User: I have a 2Fe-2S iron-sulfur cluster binding domain-containing protein from Pseudomonadota and a nanobody designed against it.

Target: MPTVVYVQPDGTREEIQVPVGYSVMEGATMNGIAGIEAECGGACSCATCHAYIDPAWADRLPEMEDIEDAMLDSANERRETSRLTCQISVTEELDGLTVTVVPPY

Starting nanobody: QVQLQESGGGLVQPGGSLRLSCAASGSISGIDAMGWYRQVPGKERELVATIIDGVPPMFADSARGRFTISRGNAKNTVYLQMNNLKPEDTAVYYCWSRKAGRYLLYTWGQGTQVTVSS

This is the structural model for those sequences.
């Protein structure tokens, strides 16, 4: 079962096993990870699941779709490594995926 | 658009049971997952139970052993059986669905109130 590492802004690391097929956001909200929220109604209509992807993992993720890119423009403190975690499905190749939580506004 | 309609909420004594139902209608082709979030006022939504096609159901620790989740034969309905209910389970329960495609599309229901009180 893949492990996703959620890093809080204070540096605290939370390692959560997330089954293949679940999104990184679903893993976070099931396990009480503060700062990743599921407030969106519909296709990436908010940025409450925003996180920074550890650079070691960025090349292993699927390309960002245009709707995700557009929603990230409204996100708090967007960076080159920003993704919406609701759009990242966990796979066996992503075992150890590390993301840093970005608090919503 | 997918529309979700919850039912089965209500007032129940501690230790009691409720069964929540959620029916999806509209453009339901491509739904690969359904489940339940709950929200206590002033707190973030908690993912309580999820069922994805071909994957075992997943439950929050607070629900494990007390709740079960299933889908109807047509895969457009999800049920949450909640047993041994506690006052802590009091919340608005939202059905949600996910379509898989080029991107993941999430849809929420209107919510149904569950109140556990003596």
């Amino acid at each position: 079962m893949p492990t996703v590492v959620y890093v809080q802004p204070d540096g605290t690391r939370e390692e959560i096993q997330v089954p293949v097929g679940y999104s990184v956001m679903e893993g976070a909200t099931m396990n009480g990870i503060a700062g990743i929220e599921a407030e969106c109604g519909g296709a990436c209509s908010c940025a409450t699941c925003h996180a920074y992807i550890d650079p070691a993992w960025a090349d292993r993720l699927p390309e960002m779709e245009d709707i995700e890119d557009a929603m990230l423009d409204s996100a708090n403190e967007r960076r080159e490594t920003s993704r919406l975690t609701c759009q990242i499905s966990v796979t066996e190749e992503l075992d150890g995926l590390t993301v840093t939580v970005v608090p919503p506004y | 658009q997918v529309q979700l309609q919850e039912s089965g909420g209500g007032l129940v004594q501690p230790g009691g049971s409720l069964r929540l139902s959620c029916a999806a209608s509209g453009s339901i082709s491509g739904i690969d997952a359904m489940g339940w979030y709950r929200q206590v006022p002033g707190k973030e939504r908690e993912l309580v139970a999820t069922i994805i096609d071909g994957v075992p159901p997943m439950f929050a620790d607070s629900a494990r052993g007390r709740f079960t989740i299933s889908r109807g034969n047509a895969k457009n309905t999800v049920y949450l059986q909640m047993n041994n209910l506690k006052p802590e389970d009091t919340a608005v329960y939202y059905c949600w669905s996910r379509k898989a495609g080029r991107y993941l599309l999430y849809t929420w229901g209107q919510g149904t109130q569950v109140t556990v009180s003596s």

How does the nanobody sit?

Model: All structures and binding outcomes here are predictions from modelled complexes, not measurements. Numbering is sequential along each chain, with no antibody scheme.

The binder's CDR2 loop gathers around target Tyr22, while framework Tyr37, Leu47 and Trp108 cover target Thr29, Met30 and Ala38. In CDR3, Arg98 and Arg102 form salt bridges with target Glu26 and Glu65, respectively. Binder Tyr103 touches target Ile67, and binder Tyr106 hydrogen-bonds to target Ser23 and Glu26.

User: True or false: changing phenylalanine 59 to proline, leucine 104 to arginine and leucine 105 to phenylalanine would improve binding.

Model: False, it is predicted to be far worse. Originally, Phe59 grazes target Met30, Leu104 makes a backbone hydrogen bond to target Gln87, and Leu105 touches target Ala43. The mutant has no reliable placement, so the cause is unclear. The start remains the working design.

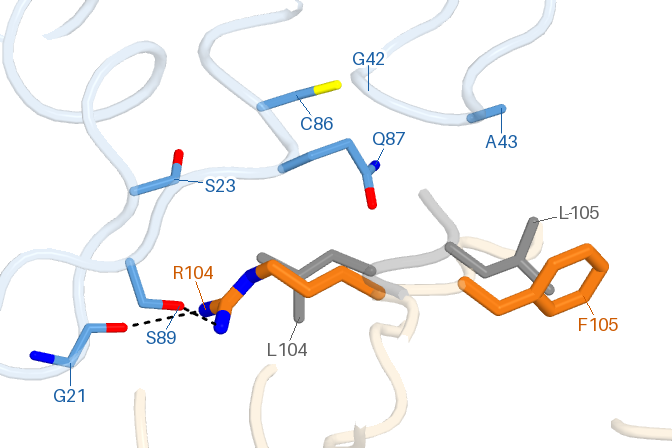
Leucine 104 to arginine and leucine 105 to phenylalanine near target Ala43 and Gln87, with old side chains gray, new ones orange and target residues blue. Throughout, dashed lines are the polar contacts of just the one model drawn; the text goes by what most predictions agree on, which may be fewer bonds.

User: Do leucine 104 to methionine and tyrosine 106 to valine compromise binding?

Model: Yes, predicted binding is worse. Met104 keeps the bond to target Gln87, but Val106 loses tyrosine's hydrogen bonds and its contact with target Met25 and Cys86. The framework's bonds to target Thr29 also vanish, suggesting a shifted fit.

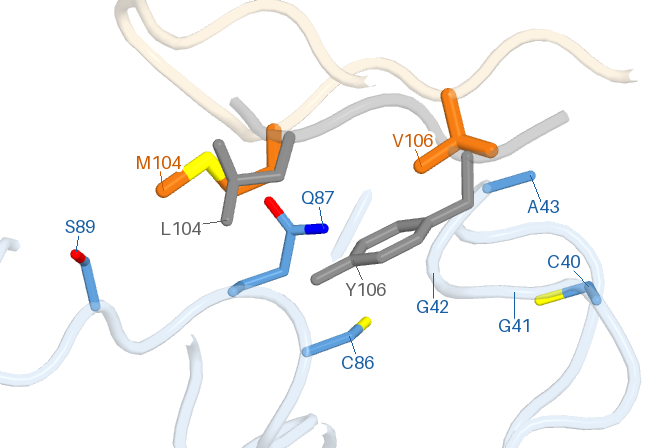
Tyrosine 106 to valine and leucine 104 to methionine near target Gly42 and Gln87.

User: What do threonine 50 to alanine, isoleucine 51 to threonine, isoleucine 52 to leucine and tyrosine 106 to histidine do to affinity?

Model: They raise predicted affinity, making this the working design. Ala50 and Leu52 gain backbone hydrogen bonds to target Tyr22, replacing those from binder Pro56 and Met58. Leu52 also reaches target Gly21, and Thr51 brushes Tyr22. His106 touches only target Gly42, so the gain may come from CDR2, though no substitution is isolated.

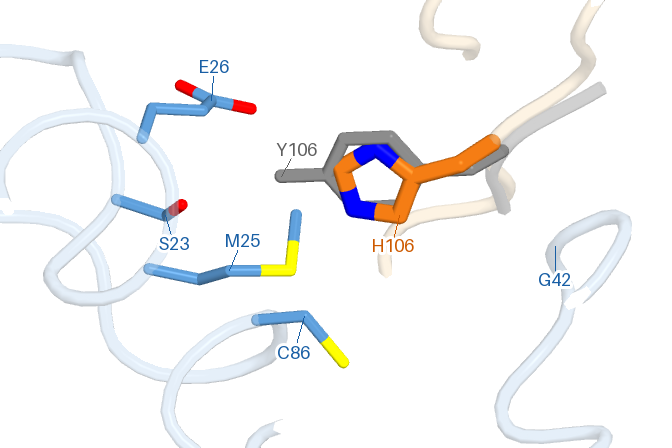
Tyrosine 106 to histidine near target Ser23, Glu26 and Gly42.

User: Following glycine 54 to aspartate, proline 57 to valine and tyrosine 103 to phenylalanine, how does binding compare?

Model: It is predicted to be far worse than the working design's. Phe103 keeps target Ile67 and adds Ala43, Asp54 makes no lasting contact, and Val57 skims target Pro19 and Tyr22. Binder Phe59 moves against the target and Ala50 loses its bond to Tyr22, suggesting that CDR2 rearranges.

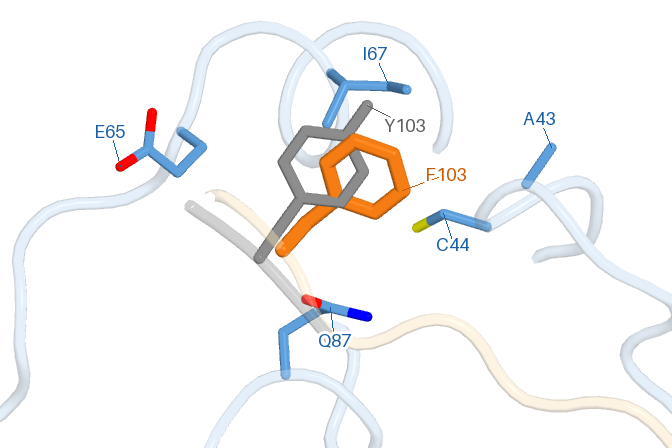
Tyrosine 103 to phenylalanine near target Ala43 and Ile67.

User: True or false: leucine 104 to glycine with leucine 105 to glutamate would outperform the working design.

Model: False, it is expected to underperform badly, with no dependable pose. The leucines meet target Gln87 and Ala43. Glycine may loosen the loop, and glutamate brings negative charge to an already acidic target.

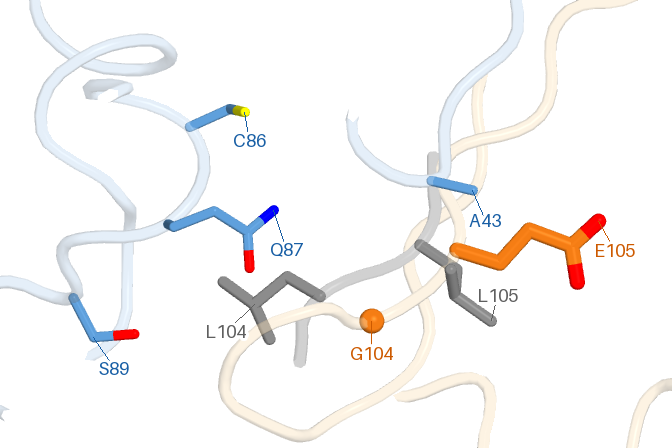
Leucine 104 to glycine and leucine 105 to glutamate, laid onto the earlier pose near target Ala43 and Gln87.

User: Do leucine 52 to serine, leucine 104 to proline and leucine 105 to serine compromise binding?

Model: Yes, severely in the prediction, which leaves the placement uncertain. The serines remove hydrophobic bulk beside target Tyr22 and Ala43, and proline restricts the backbone that bonds to target Gln87. Any of these could contribute.

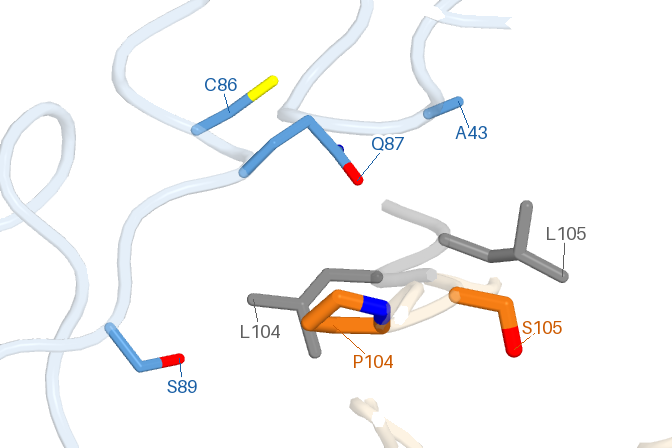
Leucine 104 to proline and leucine 105 to serine near target Ala43 and Gln87.

User: What do tyrosine 103 to phenylalanine and leucine 105 to tyrosine do to affinity?

Model: They raise computed affinity, and both enter the working design. Where Tyr103 touches only target Ile67, Phe103 also meets Cys44, Glu68, Met71 and Gln87. Tyr105 trades target Ala43 for Cys44. Without its hydroxyl, the ring at 103 plausibly settles deeper into this partly hydrophobic patch, perhaps helped by Tyr105, since the earlier Phe103 mutant lacks that reach.

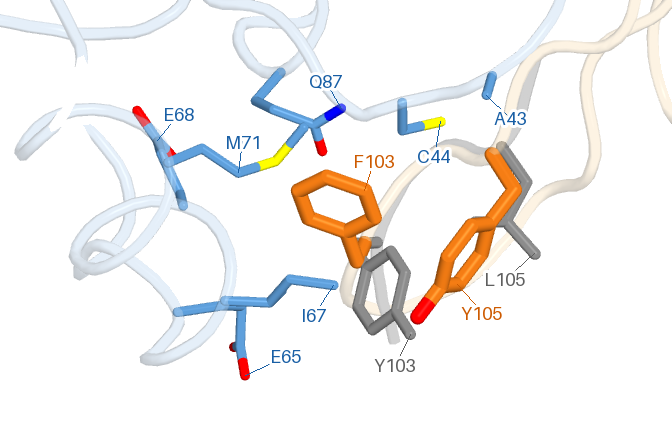
Tyrosine 103 to phenylalanine and leucine 105 to tyrosine near target Cys44, Ile67 and Met71.

User: Following arginine 98 to isoleucine and phenylalanine 103 to valine, how does binding compare?

Model: It is predicted to be far worse, with no trustworthy pose. Isoleucine cannot reproduce Arg98's salt bridge to target Glu26 or its hydrogen bond to target Gly21, and valine is probably too short to span the patch Phe103 covers.

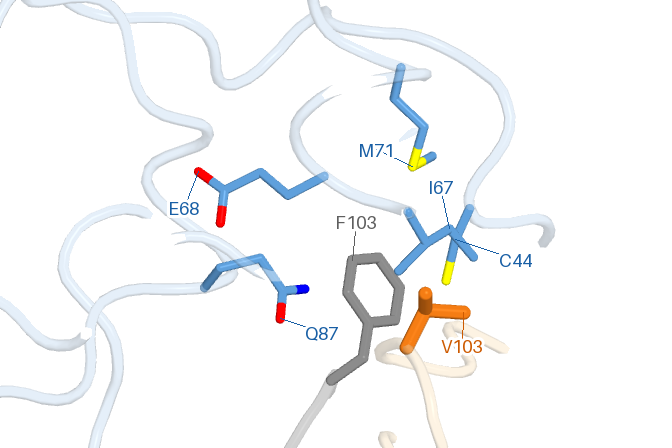
Phenylalanine 103 to valine, laid onto the earlier pose near target Ile67 and Met71.

User: True or false: just glycine 54 to aspartate and proline 57 to valine would outperform the working design.

Model: False, the mutant is predicted to fall far short. Neither original residue has a steady contact, and of the replacements only Val57 grazes target Tyr22. Again binder Phe59 moves in and Ala50 loses its bond, so these positions seem to matter through loop shape.

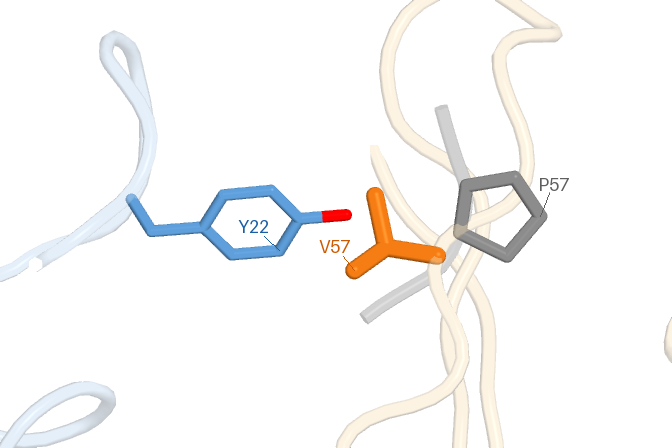
Proline 57 to valine beside target Tyr22.

User: Do phenylalanine 103 to histidine and threonine 107 to histidine compromise binding?

Model: Yes, predicted binding is worse. His103 retains only target Ile67 from phenylalanine's patch, perhaps because its ring is smaller and more polar. Position 107 brushes target Gly42 either way. Binder His106 gains contact with target Met25 and Cys86, evidently without compensating.

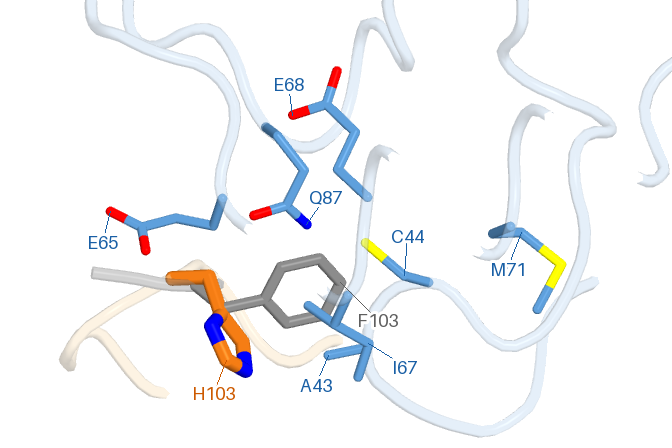
Phenylalanine 103 to histidine near target Ile67, Glu68 and Met71.

User: What do valine 55 to glycine, proline 57 to valine and leucine 104 to serine do to affinity?

Model: They raise predicted affinity, and all join the working design. Gly55 gives up valine's faint contacts and Val57 skims target Tyr22, while binder Pro56 now rests against target Pro19 and regains its bond to Tyr22. Ser104 keeps the backbone bond to target Gln87. Glycine may let CDR2 settle better. Val57 is tolerated here, which casts suspicion on Asp54 in the earlier losses.

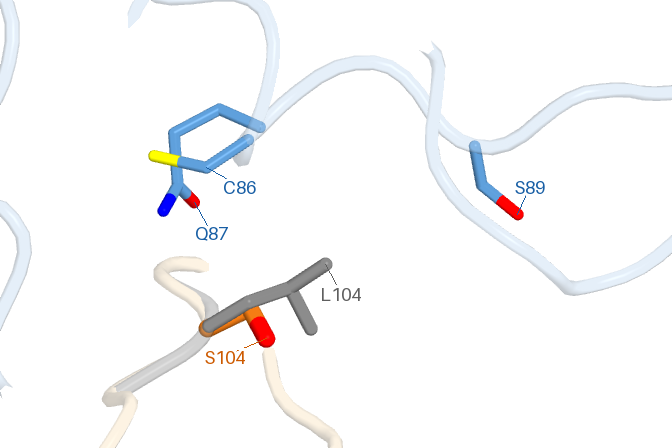
Leucine 104 to serine near target Cys86, Gln87 and Ser89.

User: Following leucine 52 to phenylalanine, valine 57 to isoleucine and serine 104 to aspartate, how does binding compare?

Model: It is expected to be much worse, and no convincing complex emerges. The mutant adds bulk near target Tyr22 and negative charge beside target Gln87, but the contacts cannot show which matters.

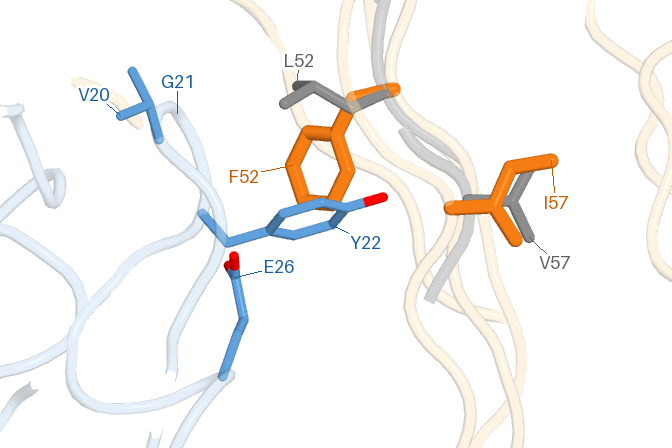
Leucine 52 to phenylalanine and valine 57 to isoleucine, laid onto the earlier pose near target Gly21 and Tyr22.

User: True or false: arginine 98 to valine with phenylalanine 103 to asparagine would outperform the working design.

Model: False, it is predicted to do far worse, without a reliable pose. Valine removes the charge paired with target Glu26, and small, polar asparagine seems a poor match for target Ile67 and Met71.

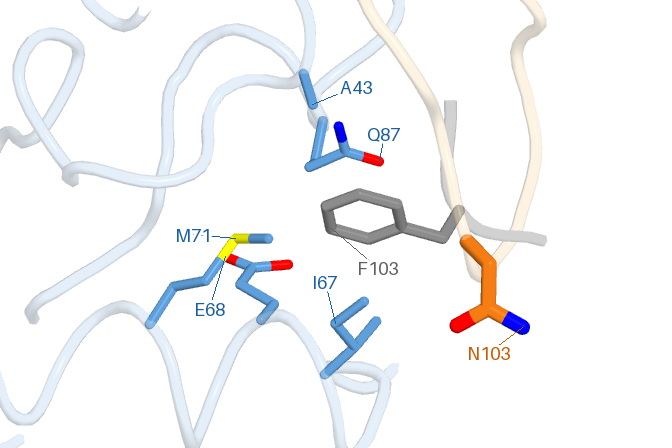
Phenylalanine 103 to asparagine, laid onto the earlier pose near target Ile67 and Met71.

User: Do leucine 52 to phenylalanine, phenylalanine 103 to tyrosine, serine 104 to leucine and histidine 106 to tyrosine compromise binding?

Model: Yes, predicted binding drops sharply. Phe52 and Leu104 preserve their predecessors' contacts, and Tyr106 recovers hydrogen bonds to target Ser23 and Glu26. However, Tyr103 loses target Glu68, Met71 and Gln87, and binder Tyr105 leaves target Ile67. That patch may be worth more than the recovered bonds.

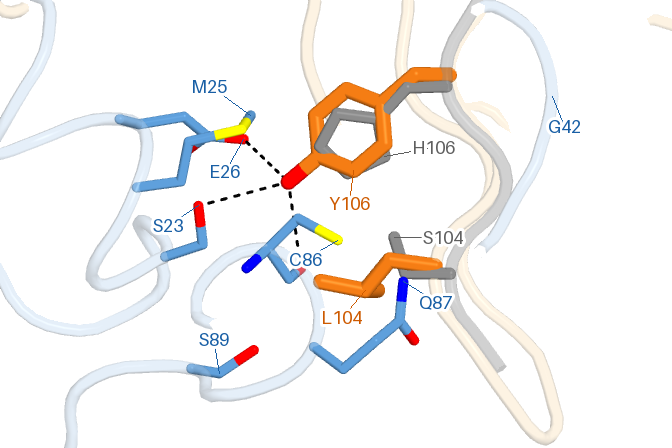
Histidine 106 to tyrosine and serine 104 to leucine near target Ser23, Glu26 and Gln87.

User: What do tryptophan 96 to tyrosine, arginine 98 to tyrosine and serine 104 to arginine do to affinity?

Model: They greatly reduce predicted affinity, leaving the pose unresolved. Trp96 and Arg98 both lie against target Glu26, and tyrosine cannot supply the salt bridge. Arg104 might also crowd target Gln87.

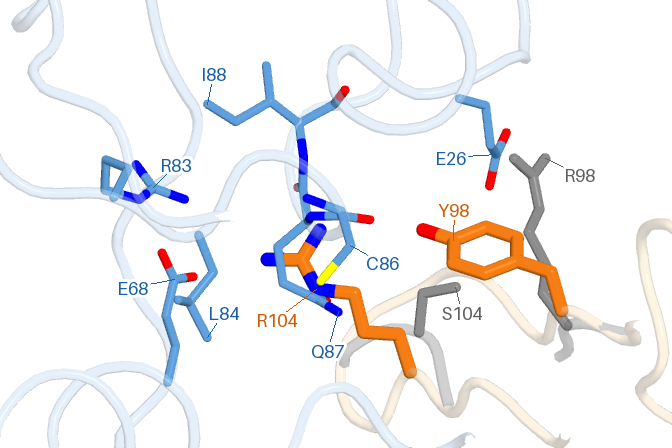
Arginine 98 to tyrosine and serine 104 to arginine, laid onto the earlier pose near target Glu26 and Gln87.

User: Following arginine 98 to threonine and threonine 107 to serine, how does binding compare?

Model: It is computed to be far worse, with no credible placement. Thr107 only brushes target Gly42 and serine is a mild change, so losing Arg98's hold on target Glu26 and Gly21 is the likelier cause.

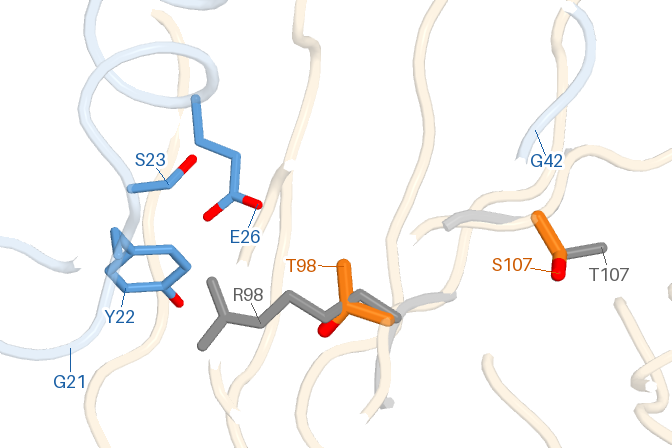
Arginine 98 to threonine and threonine 107 to serine, laid onto the earlier pose near target Gly21, Glu26 and Gly42.

User: True or false: phenylalanine 103 to glycine with tyrosine 105 to arginine would outperform the working design.

Model: False, it is predicted to trail by a wide margin. Both rings leave target Ile67, and Arg105 makes only glancing contacts. The backbone bond to target Gln87 passes from Ser104 to Gly103, and binder Arg102 nears the like-charged target Arg83, suggesting that the loop slips.

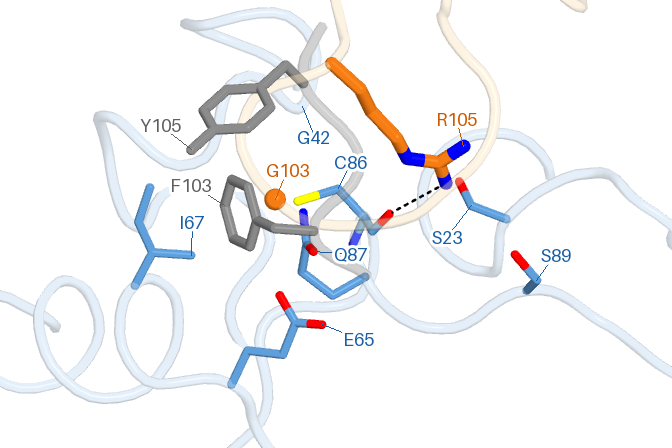
Phenylalanine 103 to glycine and tyrosine 105 to arginine near target Ile67 and Gln87.

User: Do proline 56 to asparagine, tyrosine 105 to aspartate and threonine 107 to alanine compromise binding?

Model: Yes, heavily in the prediction, and the pose is uncertain. Asparagine may loosen the turn against target Pro19 and Tyr22, while aspartate replaces a ring touching target Ile67 with a charge. Thr107 has little contact to lose.

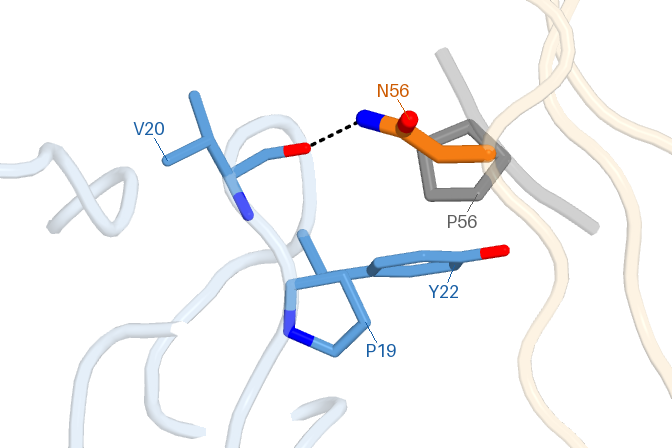
Proline 56 to asparagine, laid onto the earlier pose near target Pro19 and Tyr22.

User: What do arginine 102 to threonine and phenylalanine 103 to isoleucine do to affinity?

Model: They sharply reduce predicted affinity. Thr102 still touches target Glu65 but carries no complementary charge. Ile103 keeps target Ile67 and Gln87 yet trades Glu68 and Met71 for Cys44 and Glu65, and binder Tyr105 loses Ile67. Hydrophobicity alone may not replace the ring's shape.

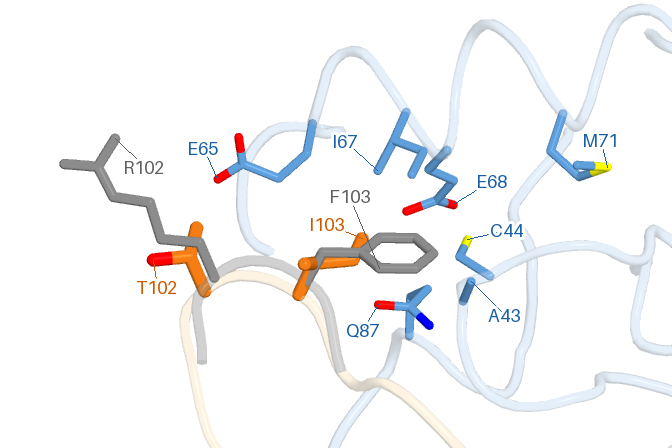
Phenylalanine 103 to isoleucine and arginine 102 to threonine near target Glu65, Ile67 and Met71.

User: Which design is best overall, and what does this target want?

Model: The best carries Ala50, Thr51, Leu52, Gly55, Val57, Phe103, Ser104, Tyr105 and His106. It is predicted to bind far better than the start, with a confidently modelled interface.

Final nanobody: QVQLQESGGGLVQPGGSLRLSCAASGSISGIDAMGWYRQVPGKERELVAATLDGGPVMFADSARGRFTISRGNAKNTVYLQMNNLKPEDTAVYYCWSRKAGRFSYHTWGQGTQVTVSS

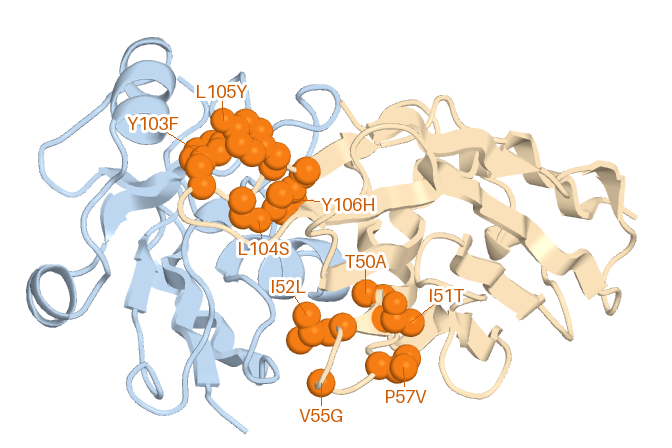
The whole final complex, with the target pale blue, the binder pale orange and side chains that differ from the start as orange spheres.

The predictions favor a long, positive Arg98 against target Glu26, and a nonpolar ring at 103 over target Ile67, Glu68, Met71 and Gln87, with Tyr105 alongside. Around target Tyr22, they favor small Ala50, aliphatic Leu52 and a Gly55–Pro56 turn that allow backbone hydrogen bonds. Serine suffices at 104 and histidine at 106, both bonding through the backbone. Framework Tyr37, Leu47 and Trp108 supply bulky support around target Thr29 and Ala38.

The predictions disfavor replacing Arg98, making 103 smaller or more polar, and placing acidic residues at 54, 104 or 105. Every mutant combines substitutions, so these preferences for individual positions remain inferences.